# Substitutions in a minibinder against a Roseovarius ACT domain-containing protein

The target is an ACT domain-containing protein from Roseovarius.

Target sequence: MEARFYCCDPLNTVSRVMDTARRMGLGFSTMSFDRTEDSLYVFDIVLSDPPEHLARNFIDRIANFVDLEPGQGA

Starting binder sequence: HPPPKIEVETKVEPYSPEEPNKYELTFDVYADGKKVNFVKIIVSVDKGILEIDRYFVSIEDVPPEAQPAVVEKLYKDIDKRFKELLQ

Folding the sequences together gives this model.
Amino acid sequence: MEARFYCCDPLNTVSRVMDTARRMGLGFSTMSFDRTEDSLYVFDIVLSDPPEHLARNFIDRIANFVDLEPGQGA
Amino acid sequence: HPPPKIEVETKVEPYSPEEPNKYELTFDVYADGKKVNFVKIIVSVDKGILEIDRYFVSIEDVPPEAQPAVVEKLYKDIDKRFKELLQ
């Protein structure tokens, strides 16, 4: 499963995402952040074979991070 | 049960000759001597400012019980290398 967001602080975001995934018992394959502008990153995450309901809950939790935006506009 | 021994090997290289202010940082993560994951960070350093151009991480093979120790060691090493590049 893949998801895309925008963020301004990749190091803080990686830390929070990894902690959230670990607490929910979810594995992920990769995370990547690519800078698009001076202060904006495209954040892609790939989850490792998650149960669908847990994956949705995880995405919803990440979407509530203060410095994240859903990536549907990109 | 003893926790896995976590080791992180770090390499810092120029990214390309055409972009002399860019560096590629590679962090190889080992658990009990087996490479289980890695992190790659591309940074630009200019006039005392470090910007992350790309941050890539793969931790698929890290056992869940080892993840807190991996994260702690990795972030300490990242912080150290960022500070060295800014020096």

Every structure and binding outcome here comes from computation rather than measurement.

## 1. Tyr55→Leu

Where Tyr55→Leu is made, the binder's predicted affinity climbs sharply. On binder strand 4, leucine keeps tyrosine's packing against target Leu11, Val14 and Phe33 and its backbone pairing with Phe33, and adds Pro10. Binder Ile78 also reaches target Leu11, while binder Arg54 stops packing against target Asp34. A smaller aliphatic side chain probably fits this hydrophobic patch better. The mutant becomes the incumbent.

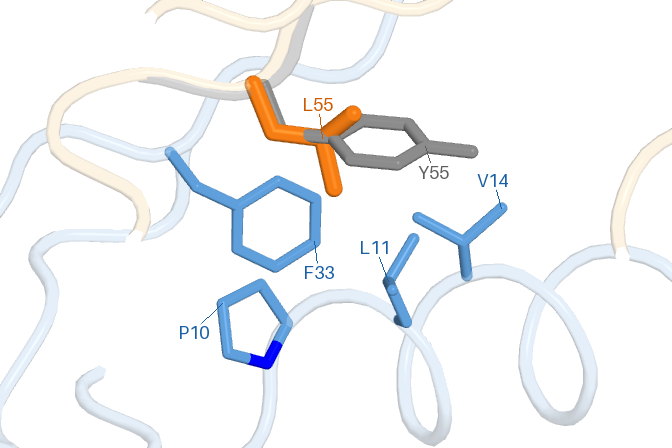
Tyr55→Leu beside target Pro10, Leu11, Val14 and Phe33, with the old side chain gray, the new one orange and target residues blue. These views use one predicted model apiece and draw its polar contacts as dashes; the text goes by what most predictions agree on, which may be fewer bonds.

## 2. Glu51→Thr

The Glu51→Thr mutant looks like a wash in the prediction. On binder strand 4, glutamate forms a salt bridge with target Arg35 but sits near the like charge of target Asp38. Threonine simply rests against Arg35, so lost attraction and relieved repulsion may cancel. The incumbent stays.

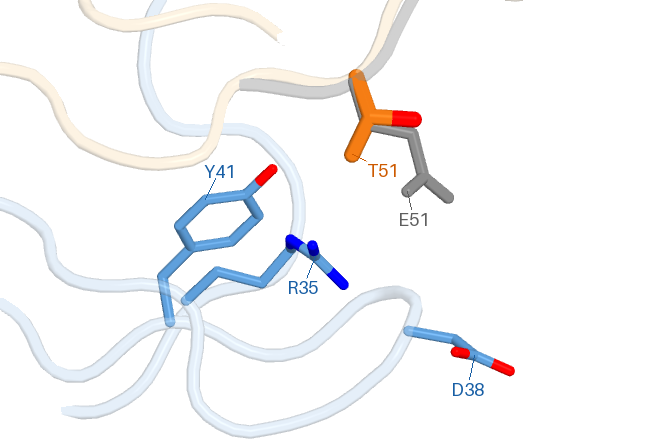
Glu51→Thr with target Arg35, Asp38 and Tyr41.

## 3. Leu55→Lys

Modelling Leu55→Lys against the target places it far below the incumbent. Leucine nestles against target Pro10, Leu11, Val14 and Phe33, whereas the mutant cannot be placed reliably. The likely cost is burying a charge among nonpolar side chains. The binder keeps Leu55.

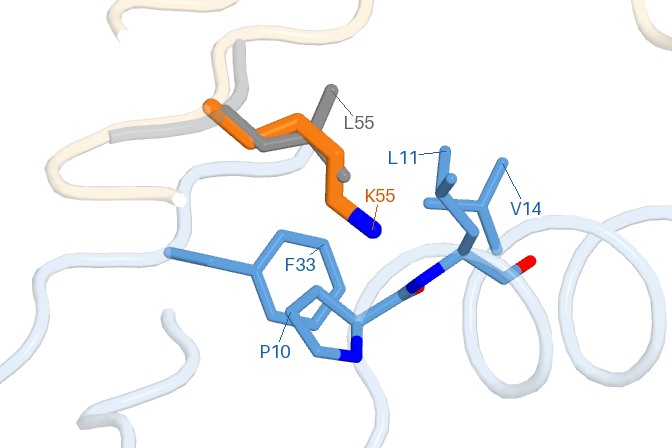
Leu55→Lys laid onto the earlier pose, with target Pro10, Leu11, Val14 and Phe33.

## 4. Gln67→Glu

When Gln67→Glu is introduced into the incumbent, predicted binding holds steady. On binder helix 1, glutamine hydrogen-bonds to the backbone of target Met18 and lies against target Arg22. Glutamate touches both but loses the hydrogen bond, and no salt bridge appears. The substitution is not kept.

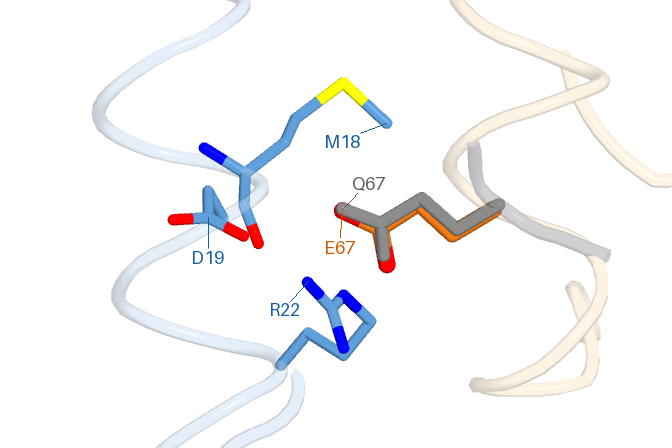
Gln67→Glu with target Met18, Asp19 and Arg22.

## 5. Ser58→Leu and Val71→Ile

Where Ser58→Leu and Val71→Ile are made, computed affinity is preserved. Binder position 58 grazes target Ser29 as serine, and Ser29 and Thr30 as leucine. On the binder helix, either residue at 71 meets target Met18. Binder Arg54 regains its packing against target Asp34, but the added bulk brings no net benefit, and the incumbent stays.

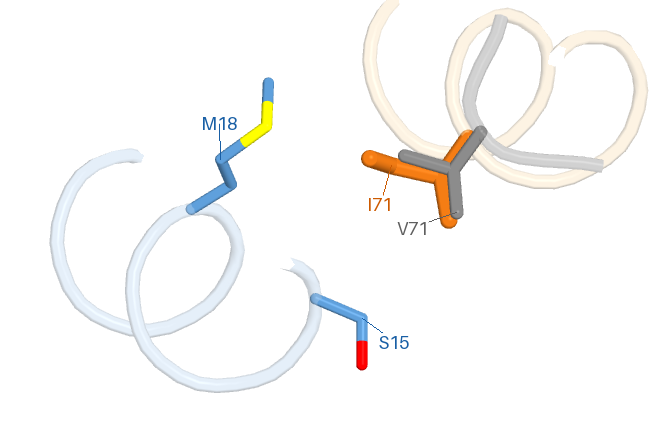
Val71→Ile with target Ser15 and Met18.

## 6. Ile59→Asn

The Ile59→Asn mutant looks like an improvement in predicted binding. On binder strand 4, asparagine keeps isoleucine's contact with target Phe28 and backbone pairing with Ser29, leaves Met18, and hydrogen-bonds to the Phe28 backbone. Binder Val57 now reaches Phe28 too. Removing a bulky hydrophobe may let the neighbouring residues settle better. This is the new incumbent.

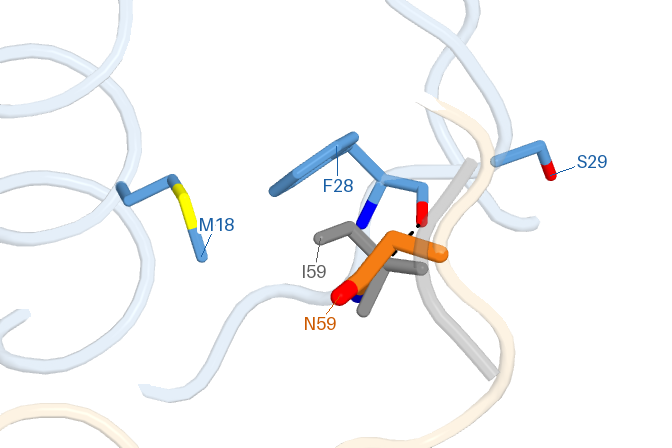
Ile59→Asn with target Met18, Phe28 and Ser29.

## 7. Gln67→Trp

Modelling places Gln67→Trp level with the incumbent. Tryptophan retains packing against target Met18 and Arg22 and extends to Phe28, but gives up the hydrogen bond to Met18. Binder Pro68 and Phe82 lose touch with target Arg22 and Leu11, respectively. Gains and losses seem to balance, and the binder keeps Gln67.

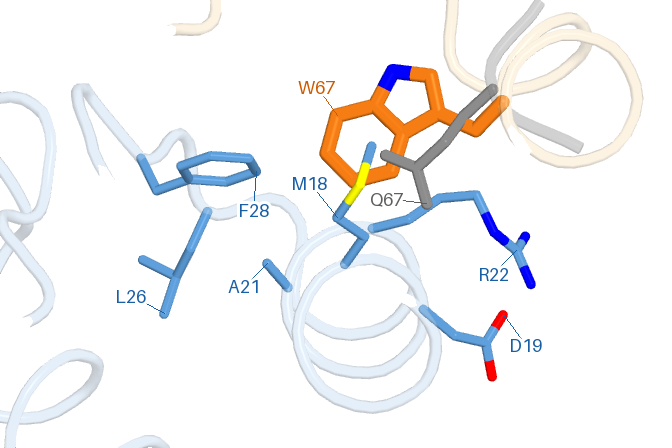
Gln67→Trp with target Met18, Arg22, Phe28 and their neighbours.

## 8. Asn59→Gly

When Asn59→Gly is introduced, modelled binding holds steady. Glycine preserves the backbone pairing with target Ser29 but loses both the packing and the hydrogen bond at target Phe28. Those contacts therefore look dispensable, suggesting that asparagine's advantage comes mostly from replacing isoleucine. The incumbent is unchanged.

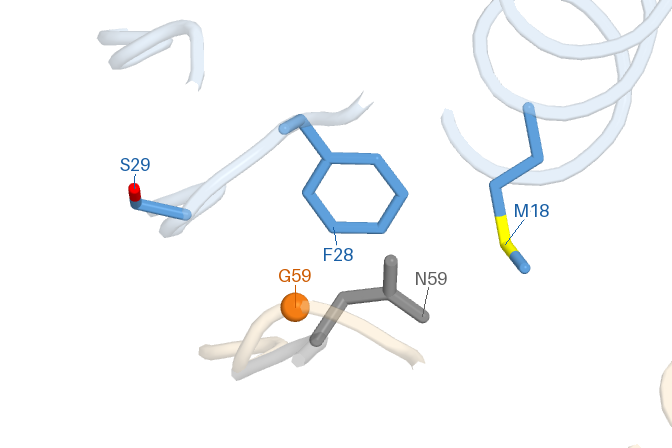
Asn59→Gly with target Met18, Phe28 and Ser29.

## 9. Ser58→Thr

Where Ser58→Thr is made, the binder's predicted affinity is preserved. Both side chains only brush target Ser29 and Thr30, so the extra methyl group apparently has little to engage. Serine stays.

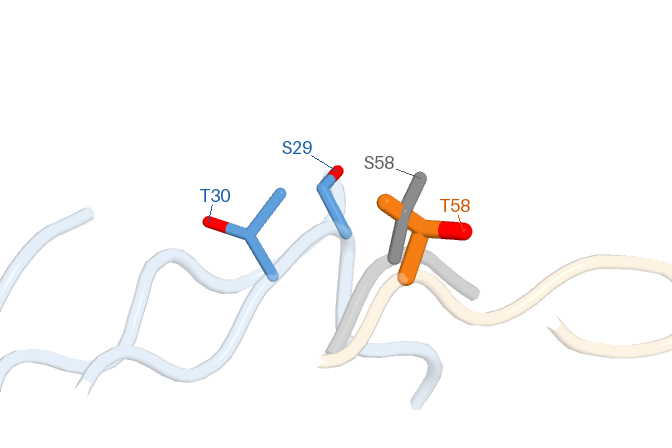
Ser58→Thr with target Ser29 and Thr30.

## 10. Glu51→Ala and Arg54→Leu

Honestly, the mutant with Glu51→Ala and Arg54→Leu looks like a wash in the model. The binder's strand loses salt bridges from Glu51 to target Arg35 and from Arg54 to target Asp34. Alanine only skims Arg35, and leucine skims target Phe33 and Asp34. These ion pairs may be worth little because water competes for the charges. Neither substitution is kept.

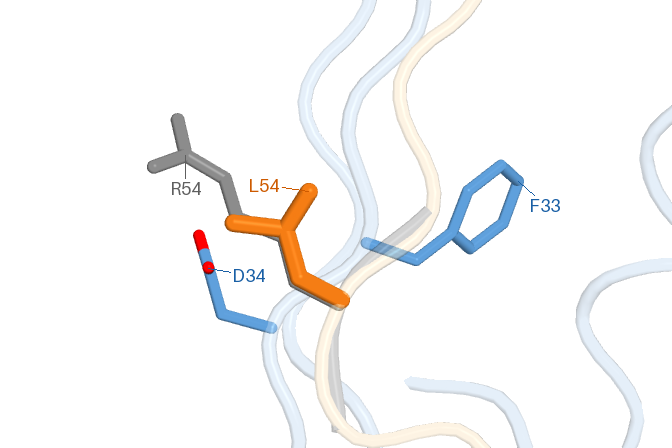
Arg54→Leu with target Phe33 and Asp34.

## 11. Asp53→Gln

The prediction for Asp53→Gln places it level with the incumbent. This binder strand residue loses its salt bridge to target Arg35 but keeps the backbone hydrogen bond with it, which needs no particular side chain. Charge again seems secondary, and aspartate stays.

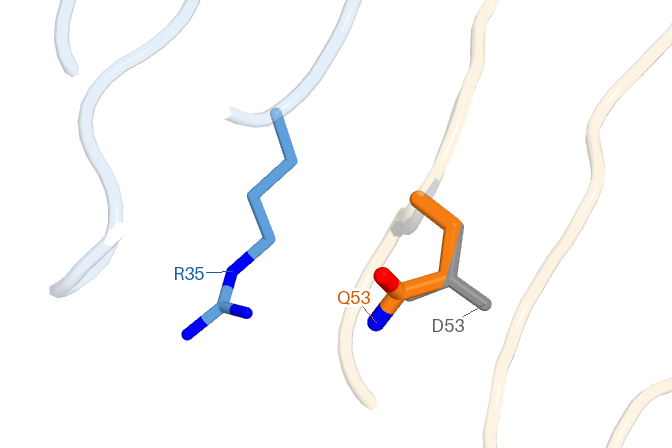
Asp53→Gln with target Arg35.

## 12. Leu55→Ser and Gln67→Val

When Leu55→Ser and Gln67→Val are introduced, predicted binding declines steeply. In the incumbent, Leu55 covers target Pro10, Leu11 and Phe33, and Gln67 engages target Met18 and Arg22. The mutant has no dependable bound arrangement. Losing leucine's hydrophobic bulk is a plausible cause, but neither substitution is tested alone. Both are dropped.

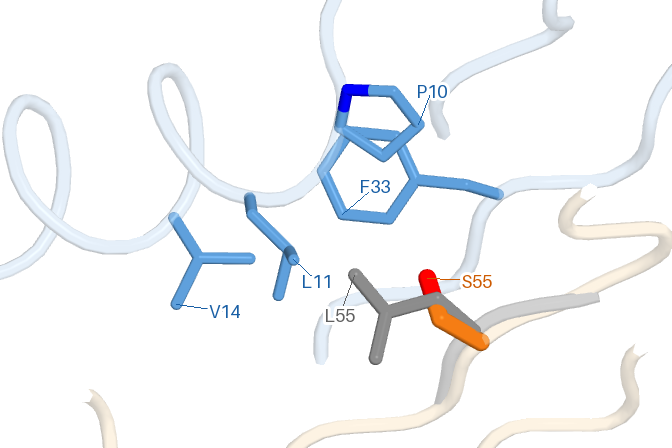
Leu55→Ser laid onto the earlier pose, with target Pro10, Leu11, Val14 and Phe33.

## 13. Ile52→Ala and Phe56→Asn

Where Ile52→Ala and Phe56→Asn are made, computed affinity falls sharply. On the incumbent's strand 4, Ile52 sits against target Leu11 and Tyr41, with backbone hydrogen bonds to Arg35 and Tyr41, while binder Phe56 lies on target Thr30. The mutant's placement is uncertain. Lost nonpolar packing probably matters, though this pair alone cannot show at which site. The incumbent stays.

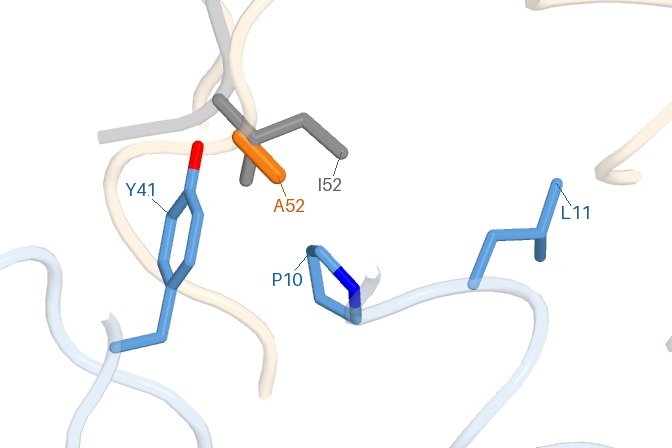
Ile52→Ala with target Pro10, Leu11 and Tyr41.

## 14. Leu55→Ile

The Leu55→Ile mutant looks equivalent to the incumbent in the prediction. Isoleucine reproduces leucine's packing against target Pro10, Leu11 and Phe33 and its backbone pairing with Phe33. The patch appears to accept either branching pattern at this size. Leucine is retained.

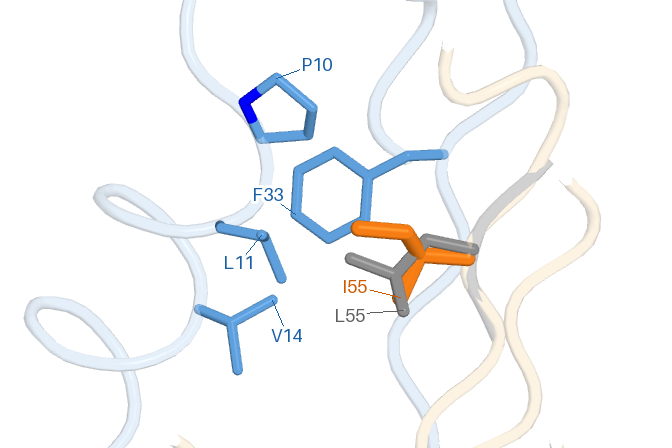
Leu55→Ile with target Pro10, Leu11, Val14 and Phe33.

## 15. Asn59→Leu

Modelling Asn59→Leu places it below the incumbent. Leucine keeps the pairing with target Ser29 but trades the target Phe28 contacts for Met18. Binder Val57 loses Phe28 and binder Gln67 loses its hydrogen bond to Met18, although binder Phe56 gains target Ser32. Both leucine and isoleucine reach Met18 from here and fare worse than asparagine, suggesting that their bulk disturbs nearby packing. Asparagine stays.

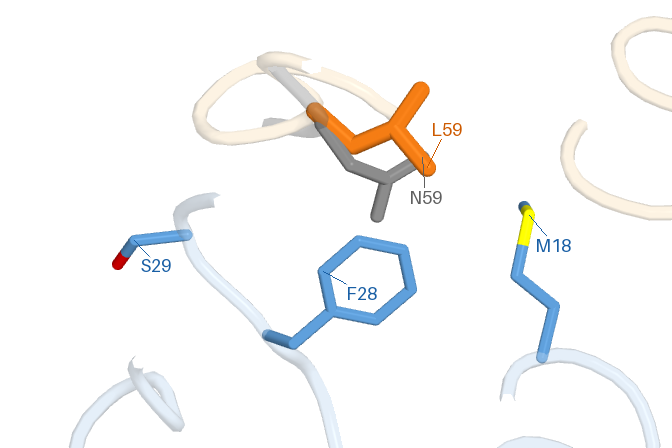
Asn59→Leu with target Met18, Phe28 and Ser29.

## 16. Asn37→Leu and Asp61→Gly

When Asn37→Leu and Asp61→Gly are introduced, predicted binding improves. Neither original residue contacts the target consistently. Leu37, on binder strand 3, now reaches target Met18, while Gly61, in a binder loop, still makes no lasting contact. Packing against target Arg22 passes from binder Pro68 to Pro64. Added hydrophobic cover, a freer loop or both could be responsible. The pair is carried forward in the new incumbent.

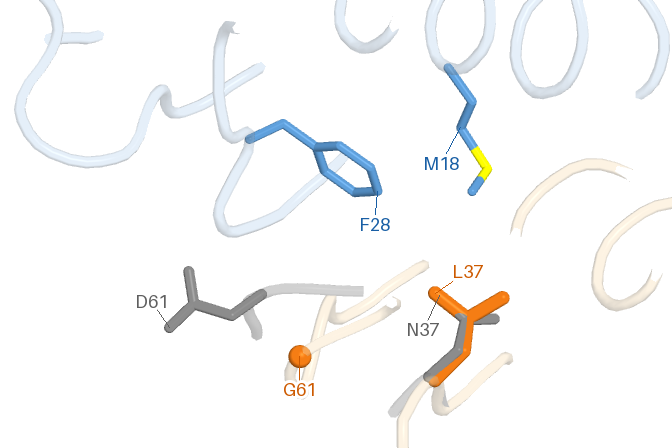
Asn37→Leu and Asp61→Gly with target Met18 and Phe28.

## 17. Phe56→Asn

Where Phe56→Asn is made alone, the binder's predicted affinity is preserved. The ring's packing on target Thr30 gives way to glancing contact with target Met31 and Ser32. This points to Ile52→Ala as the main liability in mutant 13, although the background has since changed. The incumbent stays.

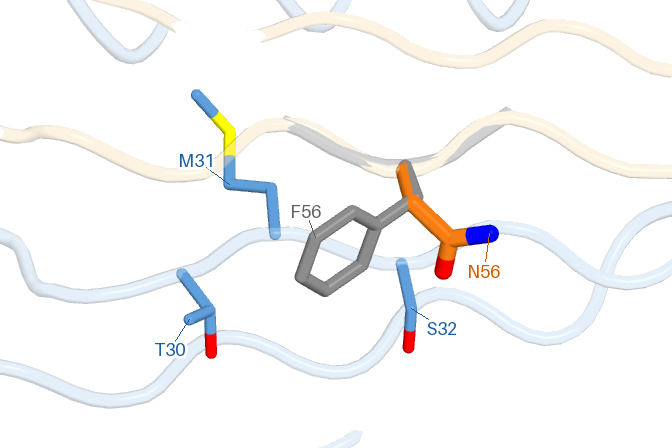
Phe56→Asn with target Thr30, Met31 and Ser32.

## 18. Val57→Arg

The Val57→Arg mutant looks like a large step backward in the model. On binder strand 4, valine contacts target Val14, Phe28 and Met31 and pairs with the Met31 backbone. Arginine instead hydrogen-bonds to the backbone of target Leu11, and the binder shifts. Binder Leu37, Ile52 and Leu55 lose their links to target Met18, Arg35 and Pro10, respectively. This nonpolar site probably cannot house a long, charged side chain. Valine stays.

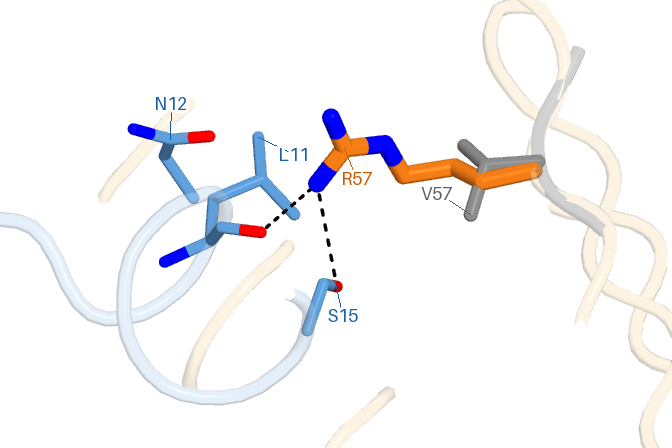
Val57→Arg with target Leu11, Asn12 and Ser15, the old binder laid onto the new pose.

## 19. Glu51→Tyr and Val57→Met

Modelling places Glu51→Tyr with Val57→Met level with the incumbent. Tyrosine replaces the salt bridge to target Arg35 with packing. Methionine keeps target Val14, Phe28 and the Met31 backbone pairing, while its side chain exchanges Met31 for Met18. Binder Leu37, Ile52 and Leu55 lose the same links as in mutant 18, so those losses alone are unlikely to explain that decline. Neither substitution is kept.

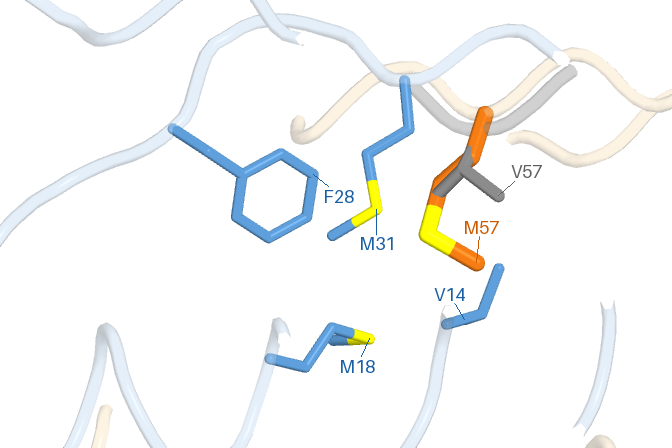
Val57→Met with target Val14, Met18, Phe28 and Met31.

## The final design

The overall best is mutant 16, which carries Asn37→Leu, Tyr55→Leu, Ile59→Asn and Asp61→Gly. It is predicted to bind far better than the start, with a confidently modelled interface.

Final sequence: HPPPKIEVETKVEPYSPEEPNKYELTFDVYADGKKVLFVKIIVSVDKGILEIDRLFVSNEGVPPEAQPAVVEKLYKDIDKRFKELLQ

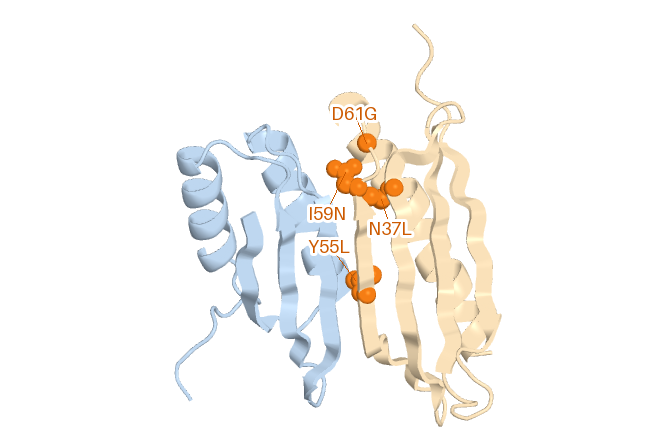
The final complex, with the target pale blue, the binder pale orange and side chains that differ from the start as orange spheres.

## What this target wants from a binder

The predictions favor a binder strand that pairs with the target backbone at Ser29, Met31, Phe33 and Arg35 and presents aliphatic side chains to the adjoining hydrophobic surface. On the binder, that means leucine or isoleucine at 55, valine or possibly methionine at 57, and probably isoleucine at 52. Position 59 does better with asparagine or glycine.

Binder Leu37, favored together with Gly61, joins Gln67 and Val71 around target Met18. Binder Tyr75, Ile78 and Phe82 cover target Leu11, though their importance is untested. Binder positions 51, 53, 54, 56 and 58 tolerate change, as does 67 in single substitutions, and no tested salt bridge appears essential.

The predictions disfavor positive charge at binder 55 or 57, tyrosine at 55, and leucine or isoleucine at 59. Shrinking 52 or 55 also looks costly, although that evidence comes from paired substitutions.